# Nanobody substitutions against a Candidatus Fimimonas L7Ae-family protein

The target was the ribosomal protein L7Ae/L30e/S12e/Gadd45 domain-containing protein from Candidatus Fimimonas, or possibly one domain of it.

Target sequence: MKSKIESYIGFAIKKGSVVFGCDSIERYKKKIFVLLETQSLSPNSRKVMEKCSVKFDCKLFEIEDFDFLKNKNCKALAICDKSLADAIVKVKEAEDKNGEHIN

Starting nanobody, numbered sequentially along the chain: QVQLQESGGGLVQAGGSLRLSCTASGRSFKNLAMGWFRQAPGKDREFVAAIGRSPDVTDNAGSVKGRFTISRDNAKNTVYLQMNSLKPEDTAVYYCAAEGYGLLRRVDWFEYWGQGTQVTVSS

Folding the sequences together gives this model.
Amino acid sequence: MKSKIESYIGFAIKKGSVVFGCDSIERYKKKIFVLLETQSLSPNSRKVMEKCSVKFDCKLFEIEDFDFLKNKNCKALAICDKSLADAIVKVKEAEDKNGEHIN
Amino acid sequence: QVQLQESGGGLVQAGGSLRLSCTASGRSFKNLAMGWFRQAPGKDREFVAAIGRSPDVTDNAGSVKGRFTISRDNAKNTVYLQMNSLKPEDTAVYYCAAEGYGLLRRVDWFEYWGQGTQVTVSS
């Protein structure tokens, strides 16, 4: 069973609209609409992600270590599709206000 | 939820300095990106400076670059704005803001706000 966040990330992956990993995100040359990181991201990589939020002028959210991210050993990703990024932002902001997970 | 309280505002002559403080309570301060915004009479609230969860990740508005320095002390749950070389155009109510959405310059990207502290710079 997948959460809404996991599903939206999955759709972005299928569209080829995700950049995986801090190094690739830093070097990305097009627009990024939201940045996502897991709690297990190292302190140095968390700093990189904060700098990227300034560089790309986009929000940064913490997400769960979903199984597919663990399998890829991925702790940071960027969403390059505006519609899917907006959907993710809406869910994350609703979760923060209500203190609930939205599947 | 987060509660924010600013202090350190006042009247200062042009060329002078002030240090603003903002103390946060409620949620864990170290997980919050923090910012300072200001609003002059009859104008929109504008970005001044922001600091990330990582204290050495900062951003400043161009109009205050080189004059203002944002910093934080996670042990004291406090963010600071050191304001040097103040100009009359820096006169405004200064607001502390908090949210954990990265290092952002946009008013609508911050969830929590203090009540503001007045800074008045006389010529």
């Amino acid at each position: 069973m997948k959460s809404k966040i996991e599903s939206y990330i999955g759709f972005a992956i299928k569209k080829g609209s995700v950049v995986f990993g801090c190094d690739s995100i830093e070097r990305y040359k097009k627009k990024i609409f939201v940045l996502l990181e897991t709690q297990s991201l190292s302190p140095n990589s968390r700093k990189v992600m904060e700098k990227c939020s300034v560089k790309f002028d986009c929000k940064l959210f913490e997400i769960e270590d979903f199984d597919f991210l663990k399998n890829k050993n991925c702790k940071a990703l960027a969403i390059c599709d505006k519609s899917l990024a907006d959907a993710i932002v809406k869910v994350k902001e609703a979760e923060d206000k209500n203190g609930e997970h939205i599947n | 939820q987060v509660q924010l309280q600013e202090s350190g505002g006042g009247l200062v002559q042009a060329g002078g300095s002030l240090r603003l403080s903002c103390t946060a309570s409620g949620r864990s301060f170290k997980n919050l990106a923090m910012g300072w915004f200001r609003q002059a009479p009859g104008k929109d609230r504008e970005f001044v400076a922001a600091i990330g969860r990582s204290p050495d990740v900062t951003d400043n508005a161009g109009s205050v670059k080189g004059r203002f320095t944002i910093s934080r002390d996670n042990a004291k749950n406090t963010v600071y704005l050191q304001m040097n070389s103040l100009k009359p155009e820096d006169t405004a109510v200064y607001y502390c803001a908090a949210e954990g959405y990265g290092l952002l310059r946009r008013v609508d990207w911050f969830e929590y706000w203090g009540q503001g502290t007045q800074v008045t710079v006389s010529s």

All structures and binding outcomes here were predicted by computation, and none was measured.

## Val57His

The first variant put histidine at the binder's Val57, a CDR2 residue that lay against Lys47, Glu50 and Lys51 on a target helix. The substitution probably left the binder holding the target less tightly, and the starting design remained the baseline. The model could not place the variant reliably. A bulkier, polar ring may have fitted poorly where valine met the hydrocarbon stems of these charged side chains.

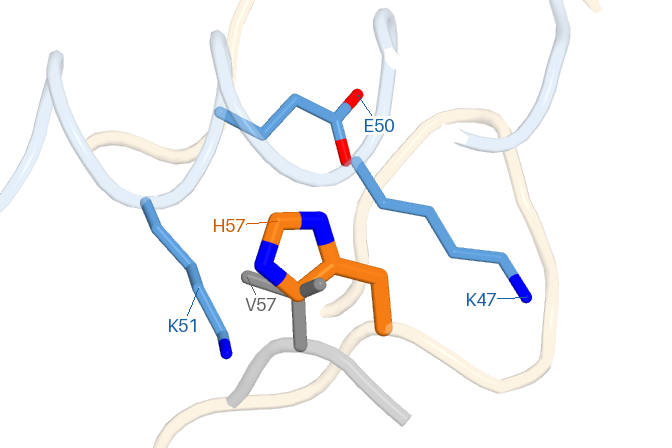
Val57His beside target Lys47, Glu50 and Lys51, with the old side chain in gray, the new one in orange and target residues in blue. Here and below, any dashes link polar atoms that lie close in one sampled model; some don't hold up in repeat predictions, and the text doesn't count them.

## Trp109Arg

In CDR3, the binder's Trp109 rested on the target loop formed by Asp57, Cys58 and Lys59. With arginine there, predicted binding paralleled the baseline, and the substitution was not kept. Arg109 only grazed target Asp57 and Lys59, which suggested that the indole's broader contact was not essential.

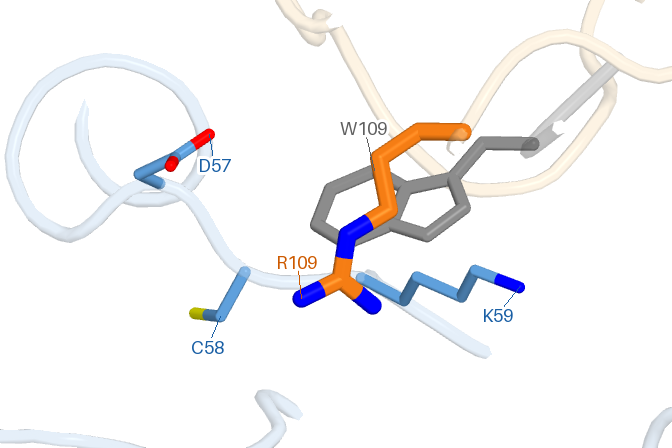
Trp109Arg with target Asp57, Cys58 and Lys59.

## Ser54Phe

The binder's Ser54, in CDR2, touched target Lys47 and hydrogen-bonded to Glu50 through both its side chain and its backbone. Under Ser54Phe, predicted binding was better, and this variant became the baseline. Phe54 kept the backbone bond and lay against target Arg46 and Lys47. Covering their long aliphatic stems with a ring apparently more than repaid the loss of the hydroxyl's bond.

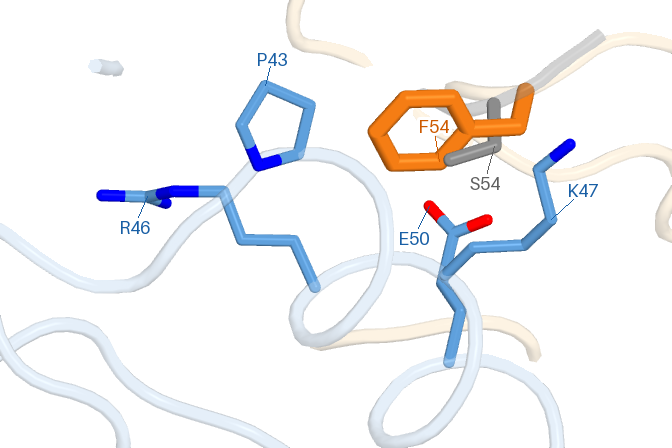
Ser54Phe with target Pro43, Arg46, Lys47 and Glu50.

## Gly52Asn

Asparagine was tried at the binder's Gly52, a CDR2 residue that only brushed target Glu50. The predicted effect on binding was a large reduction, and the baseline stood. No dependable bound structure emerged. Glycine may have been needed because a side chain would crowd the helix or disturb the shape of CDR2.

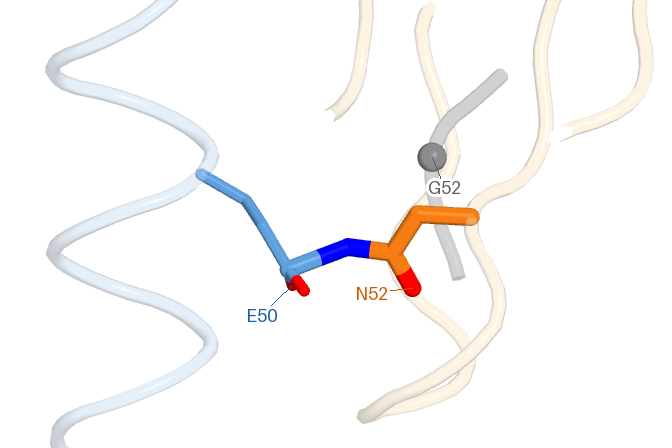
Gly52Asn with target Glu50.

## Gly52Leu

The same binder glycine, at the fringe of target Glu50, was next changed to leucine. This probably left the binder gripping less tightly, and it was set aside. The loss was smaller than with asparagine, though the binding mode was again uncertain. Since both a polar and a nonpolar side chain cost something, limited room or backbone geometry seemed the likelier constraint.

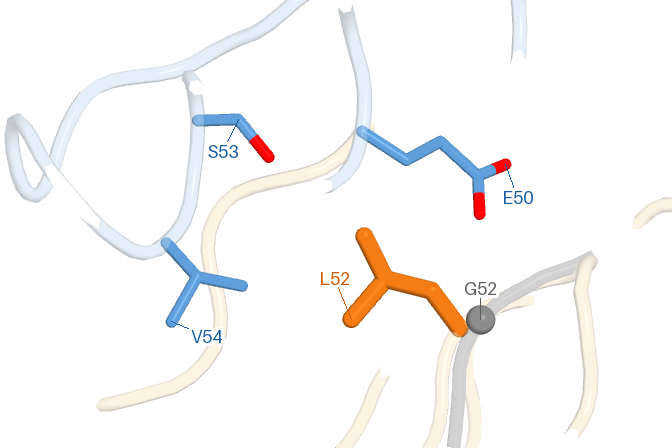
Gly52Leu with target Glu50, Ser53 and Val54.

## Val57Gln

Glutamine replaced the binder's Val57 in its seat among target Lys47, Glu50 and Lys51. The variant's predicted binding fell far below the baseline, so valine stayed. The complex could not be modelled with confidence. Together with the histidine result, this suggested that the site preferred a compact nonpolar group, despite the charges around it.

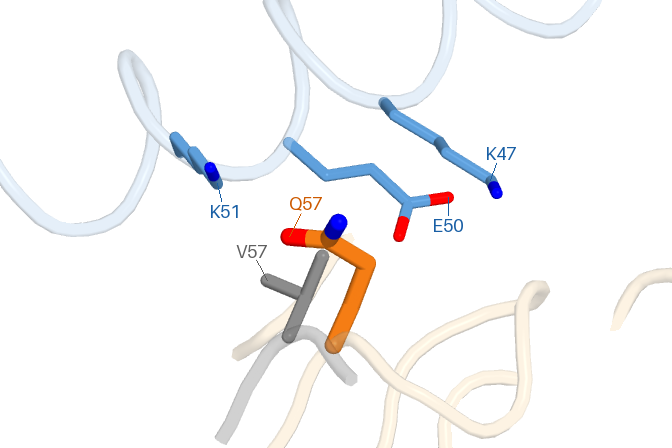
Val57Gln with target Lys47, Glu50 and Lys51.

## Arg106His

The binder's Arg106, in CDR3, formed a salt bridge with Asp57 in the target loop. Under Arg106His, predicted binding was essentially unaffected, and arginine was retained. His106 lay against the aspartate and hydrogen-bonded to it, so a close polar contact seemed able to stand in for the ion pair.

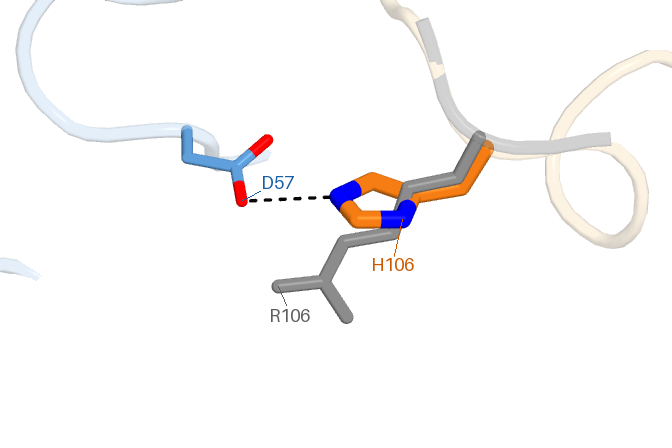
Arg106His with target Asp57.

## Leu103Val

In CDR3, the binder's Leu103 touched target Val54 and made a backbone hydrogen bond to Ser53 on the same helix. Shortening it to valine brought a predicted improvement, and the variant became the baseline.

Val103 kept both interactions, while other binder residues shifted. Phe54 gained contact with target Glu50. Tyr101 came to rest on target Leu60 and Glu62, giving up Lys59, Glu93 and its backbone bond with Leu60. The smaller side chain may have let the loops settle differently, although these mixed changes did not identify the source of the gain.

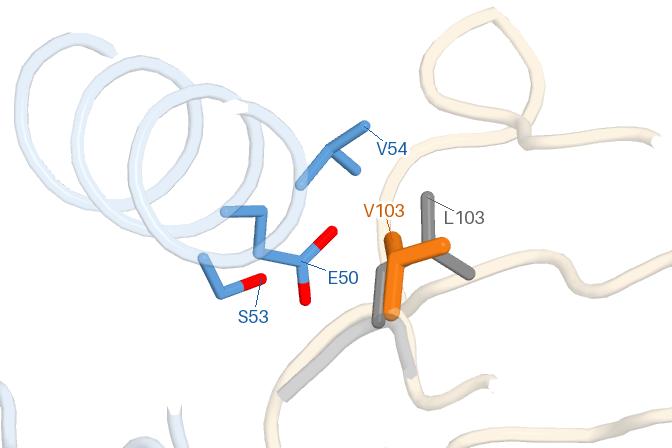
Leu103Val with target Glu50, Ser53 and Val54.

## Gly102Trp

Tryptophan was introduced at the binder's Gly102, where CDR3 skimmed target Glu50, Ser53 and Leu60. It probably left the binder far weaker, and it was not adopted. The model found no convincing way to seat the variant. The loop passed close to both a helix and a strand here, and likely had no space for an indole.

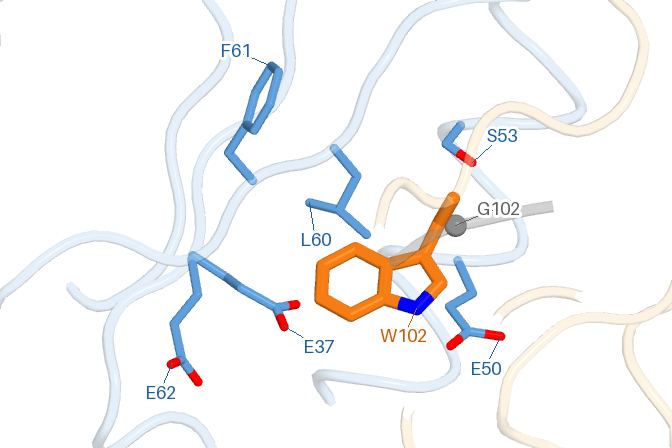
Gly102Trp with target Glu37, Glu50, Ser53, Leu60, Phe61 and Glu62.

## Tyr101Val

The binder's Tyr101, in CDR3, lay against target Leu60 and Glu62 in the current baseline. The valine variant's predicted binding matched that baseline, which was left unchanged. Val101 kept the contact with Leu60 but not with Glu62, implying that the ring's extra reach added little in this arrangement.

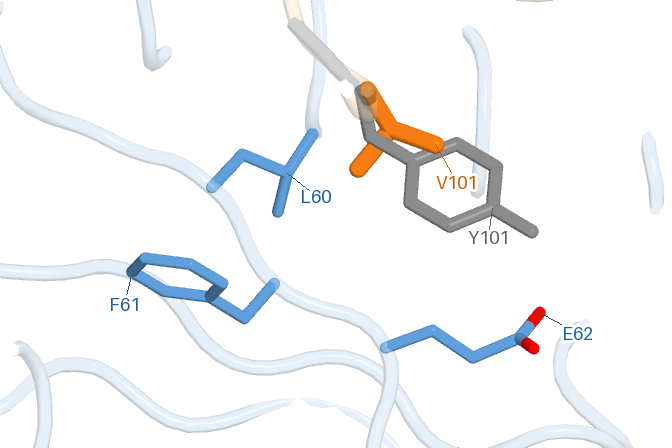
Tyr101Val with target Leu60, Phe61 and Glu62.

## Arg105Glu

This substitution reversed the charge of the binder's Arg105, a CDR3 residue in contact with target Asp57. Under it, predicted binding was much worse, and arginine stayed. No trustworthy complex was obtained. Losing a positive charge beside the aspartate was a plausible cause, perhaps compounded by repulsion between the carboxylates.

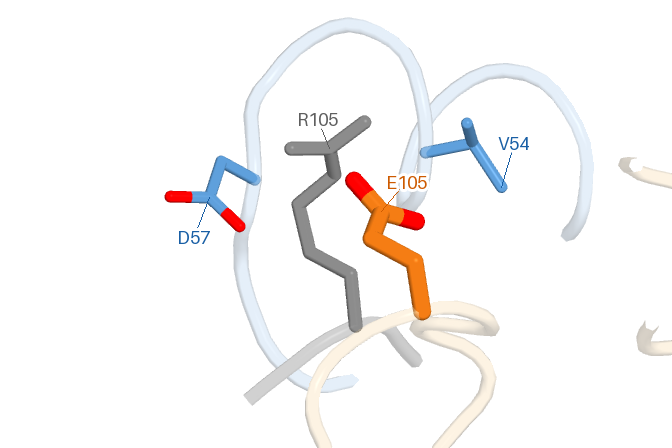
Arg105Glu with target Val54 and Asp57.

## Tyr101Thr

Threonine was the next replacement for the binder's Tyr101, still resting on target Leu60 and Glu62. Its predicted effect against the baseline was neutral, and tyrosine was kept. Like valine, Thr101 touched only Leu60. A small branched side chain appeared sufficient in this background, whether or not it carried a hydroxyl.

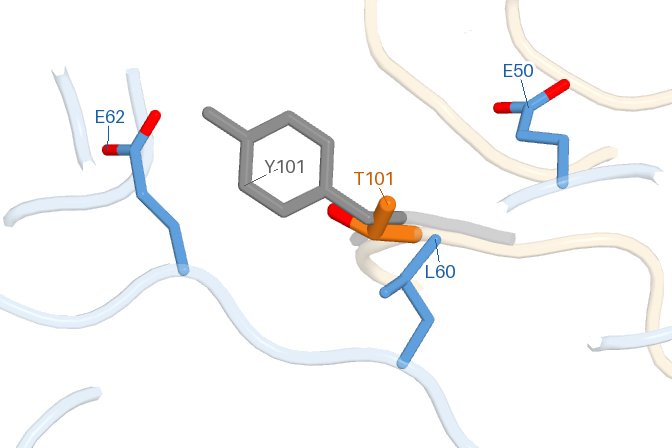
Tyr101Thr with target Glu50, Leu60 and Glu62.

## Val107Leu

The binder's Val107, in CDR3, had no persistent contact with the target. Changing it to leucine probably left the binder holding more tightly, and this became the baseline.

Leu107 also stayed clear of the target. Binder Tyr101, however, recovered its contact with target Lys59 and its backbone bond with Leu60, and hydrogen-bonded to Asp96, while its side chain left Leu60 and Glu62. Binder Arg106 lost its salt bridge to target Asp57. The benefit was presumably indirect, arising from the way leucine supported the CDR3 conformation.

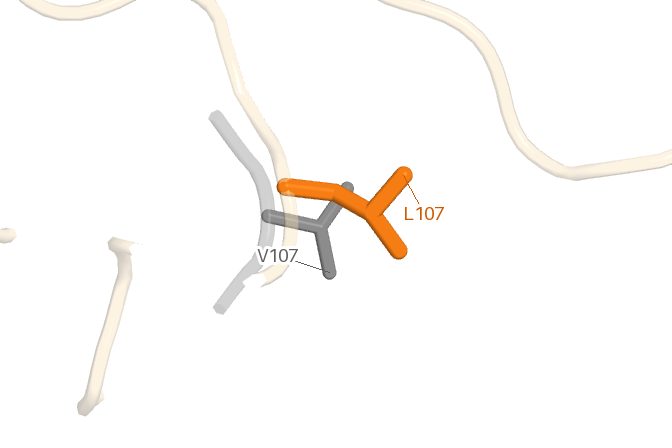
Val107Leu, with no target residue near enough to be drawn.

## Arg53Lys

The binder's Arg53, in CDR2, formed salt bridges with target Glu37 and Glu50, and also met Glu50 through close contact and a backbone hydrogen bond. It sat near the like charge of target Arg46. The lysine variant's predicted binding outperformed the baseline, and it was carried forward.

Lys53 retained only the backbone bond. Meanwhile, binder Arg106 regained its salt bridge with target Asp57 and bonded to that residue's backbone. Relief of repulsion from Arg46, the firmer CDR3 attachment, or both may have outweighed the lost ion pairs.

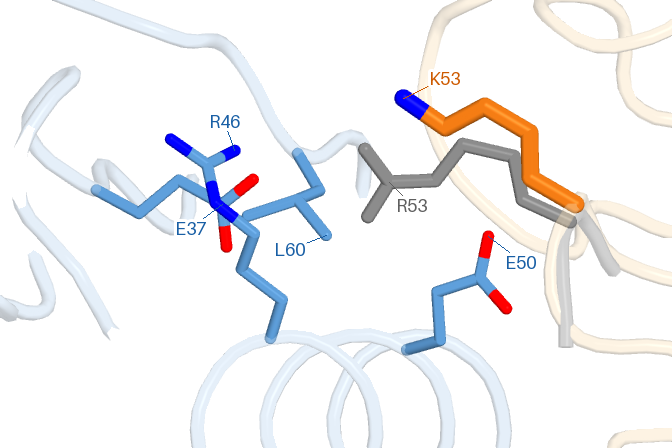
Arg53Lys with target Glu37, Arg46, Glu50 and Leu60.

## Asp108Gly

The binder's Asp108, in CDR3, did not consistently touch the target. Under Asp108Gly, predicted binding was about the same, and the baseline was kept. Glycine made no lasting contact either, so the carboxylate seemed to matter little to the interface.

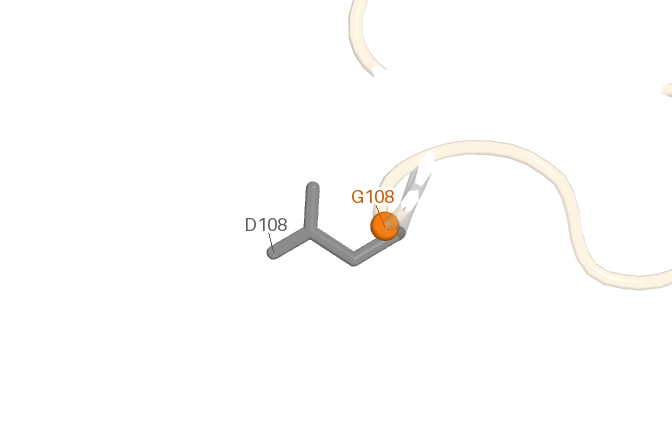
Asp108Gly, with no target residue within drawing range.

## Gly100Ala

Alanine added a methyl group at the binder's Gly100, a CDR3 residue in glancing contact with target Leu60. The predicted effect was neutral, and glycine was retained. Ala100 touched Leu60 just as lightly, suggesting that there was room for the methyl but little for it to bury.

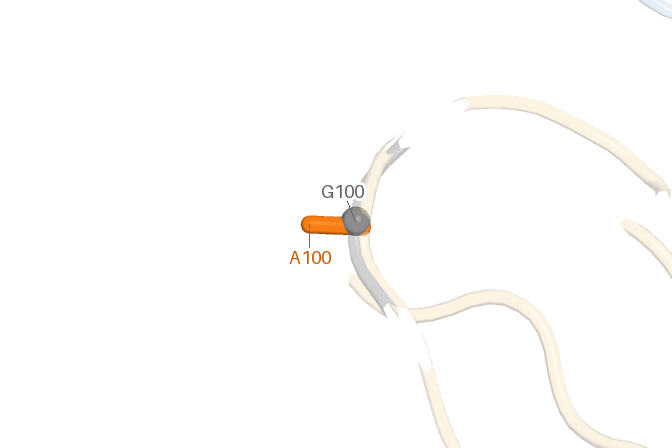
Gly100Ala, with no target residue close enough to appear.

## Arg106Tyr

Tyrosine replaced the binder's Arg106, which now held target Asp57 by a salt bridge and a hydrogen bond to its backbone. This probably left the binder attached far less tightly, and the baseline stood.

Tyr106 touched Asp57 and hydrogen-bonded to it. Elsewhere, binder Val57 lost target Lys47, Val103 lost target Glu50 and Trp109 lost target Asp57, while binder Lys53 gained contact with Glu50. Histidine had made similar local contacts without penalty in an earlier baseline, so lost charge alone was an incomplete explanation. The larger ring may have displaced the loops, or the current baseline may have relied more on arginine.

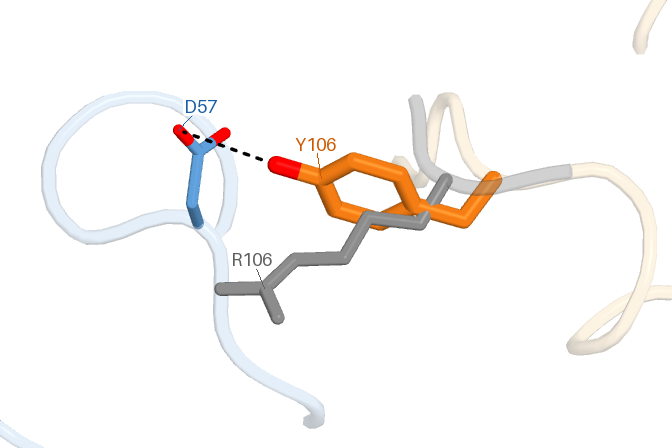
Arg106Tyr with target Asp57.

## Asp56His

The binder's Asp56, in CDR2, lay against target Lys47 and formed a salt bridge with it. The histidine variant's predicted binding badly underperformed the baseline, and aspartate stayed. His56 still touched the lysine but without the ion pair. Binder Phe54 also lost target Pro43, and binder Val57 lost Lys47, suggesting that the salt bridge had helped hold this stretch of CDR2 on the helix.

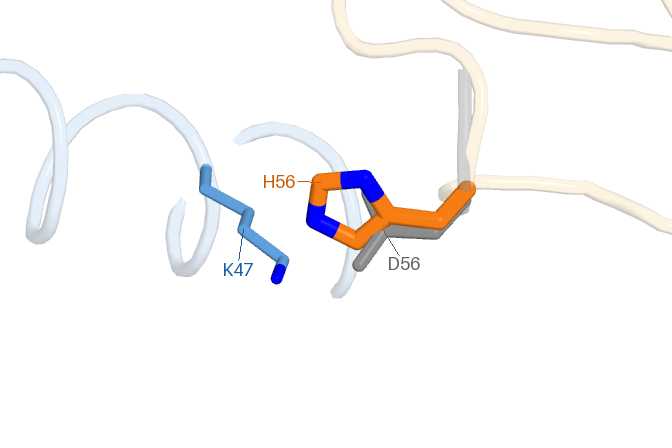
Asp56His with target Lys47.

## Arg105Thr

Threonine was tried at the binder's Arg105, which in this baseline only grazed target Asp57. Under this substitution, predicted binding was much worse, and it was not kept.

Thr105 made similarly faint contact. Binder Arg106 lost its bond to the backbone of target Asp57, while binder Lys53 gained contact with target Glu50. The direct contacts did not explain so large a loss. Since neutral threonine and acidic glutamate both fared poorly, arginine may have supplied longer-range attraction or support for the loop.

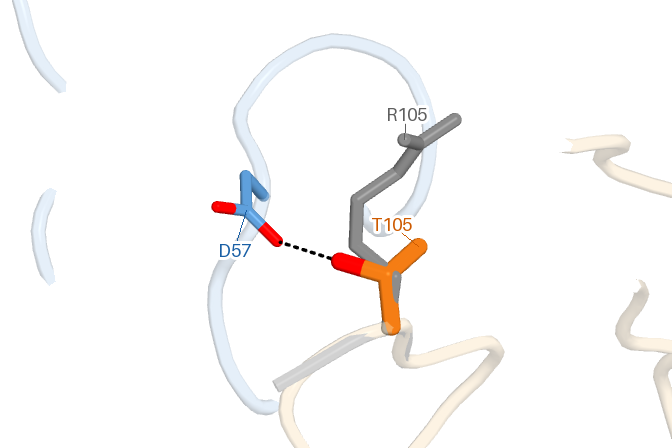
Arg105Thr with target Asp57.

## The final design

The best design was Arg53Lys/Ser54Phe/Leu103Val/Val107Leu. It was predicted to bind far better than the starting nanobody, and its interface was modelled with confidence.

Final sequence: QVQLQESGGGLVQAGGSLRLSCTASGRSFKNLAMGWFRQAPGKDREFVAAIGKFPDVTDNAGSVKGRFTISRDNAKNTVYLQMNSLKPEDTAVYYCAAEGYGVLRRLDWFEYWGQGTQVTVSS

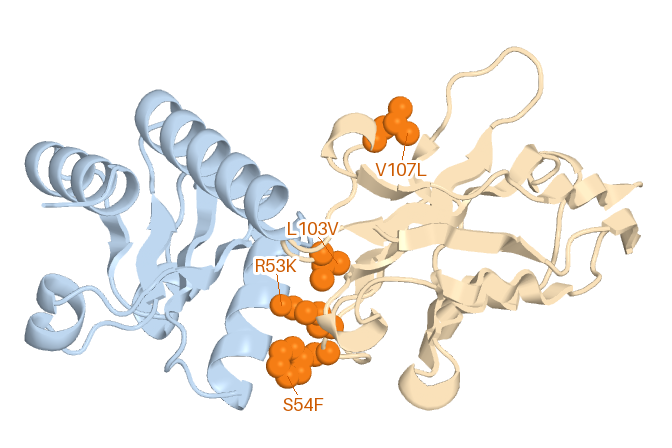
The whole final complex, with the target in pale blue, the binder in pale orange and the side chains that differ from the start as orange spheres.

## What the predictions favored

On the target helix running from Pro43 to Val54, the predictions favored nonpolar cover for the stems of charged residues, along with a well-placed ion pair. Binder Phe54 spread over target Pro43, Arg46, Lys47 and Glu50, the compact Val57 sat among Lys47, Glu50 and Lys51, and the acidic Asp56 paired with Lys47. Lysine was preferred to arginine at binder position 53, despite giving up salt bridges. The backbones of binder Lys53 and Phe54 bonded to Glu50, while binder Asp59 and the short, branched Val103 met target Val54.

At the adjoining target loop and strand, the predictions favored keeping arginine at binder position 105 and a partner for target Asp57 at 106, where arginine served and histidine had been tolerated. Leucine was preferred to valine at binder position 107, apparently for loop shape. Binder Tyr101 bonded to the backbone of target Leu60 and reached Lys59, Phe61, Glu93 and Asp96, and binder Leu104 and Trp109 also lay against Lys59. Binder positions 100, 101, 108 and 109 accepted the substitutions tried without clear gain or loss, although 101 was tested only while its ring lay in a different arrangement.

The predictions argued against adding bulk at binder Gly52 or Gly102, putting larger polar residues at Val57, removing the charge of Asp56 or Arg105, and placing tyrosine at position 106.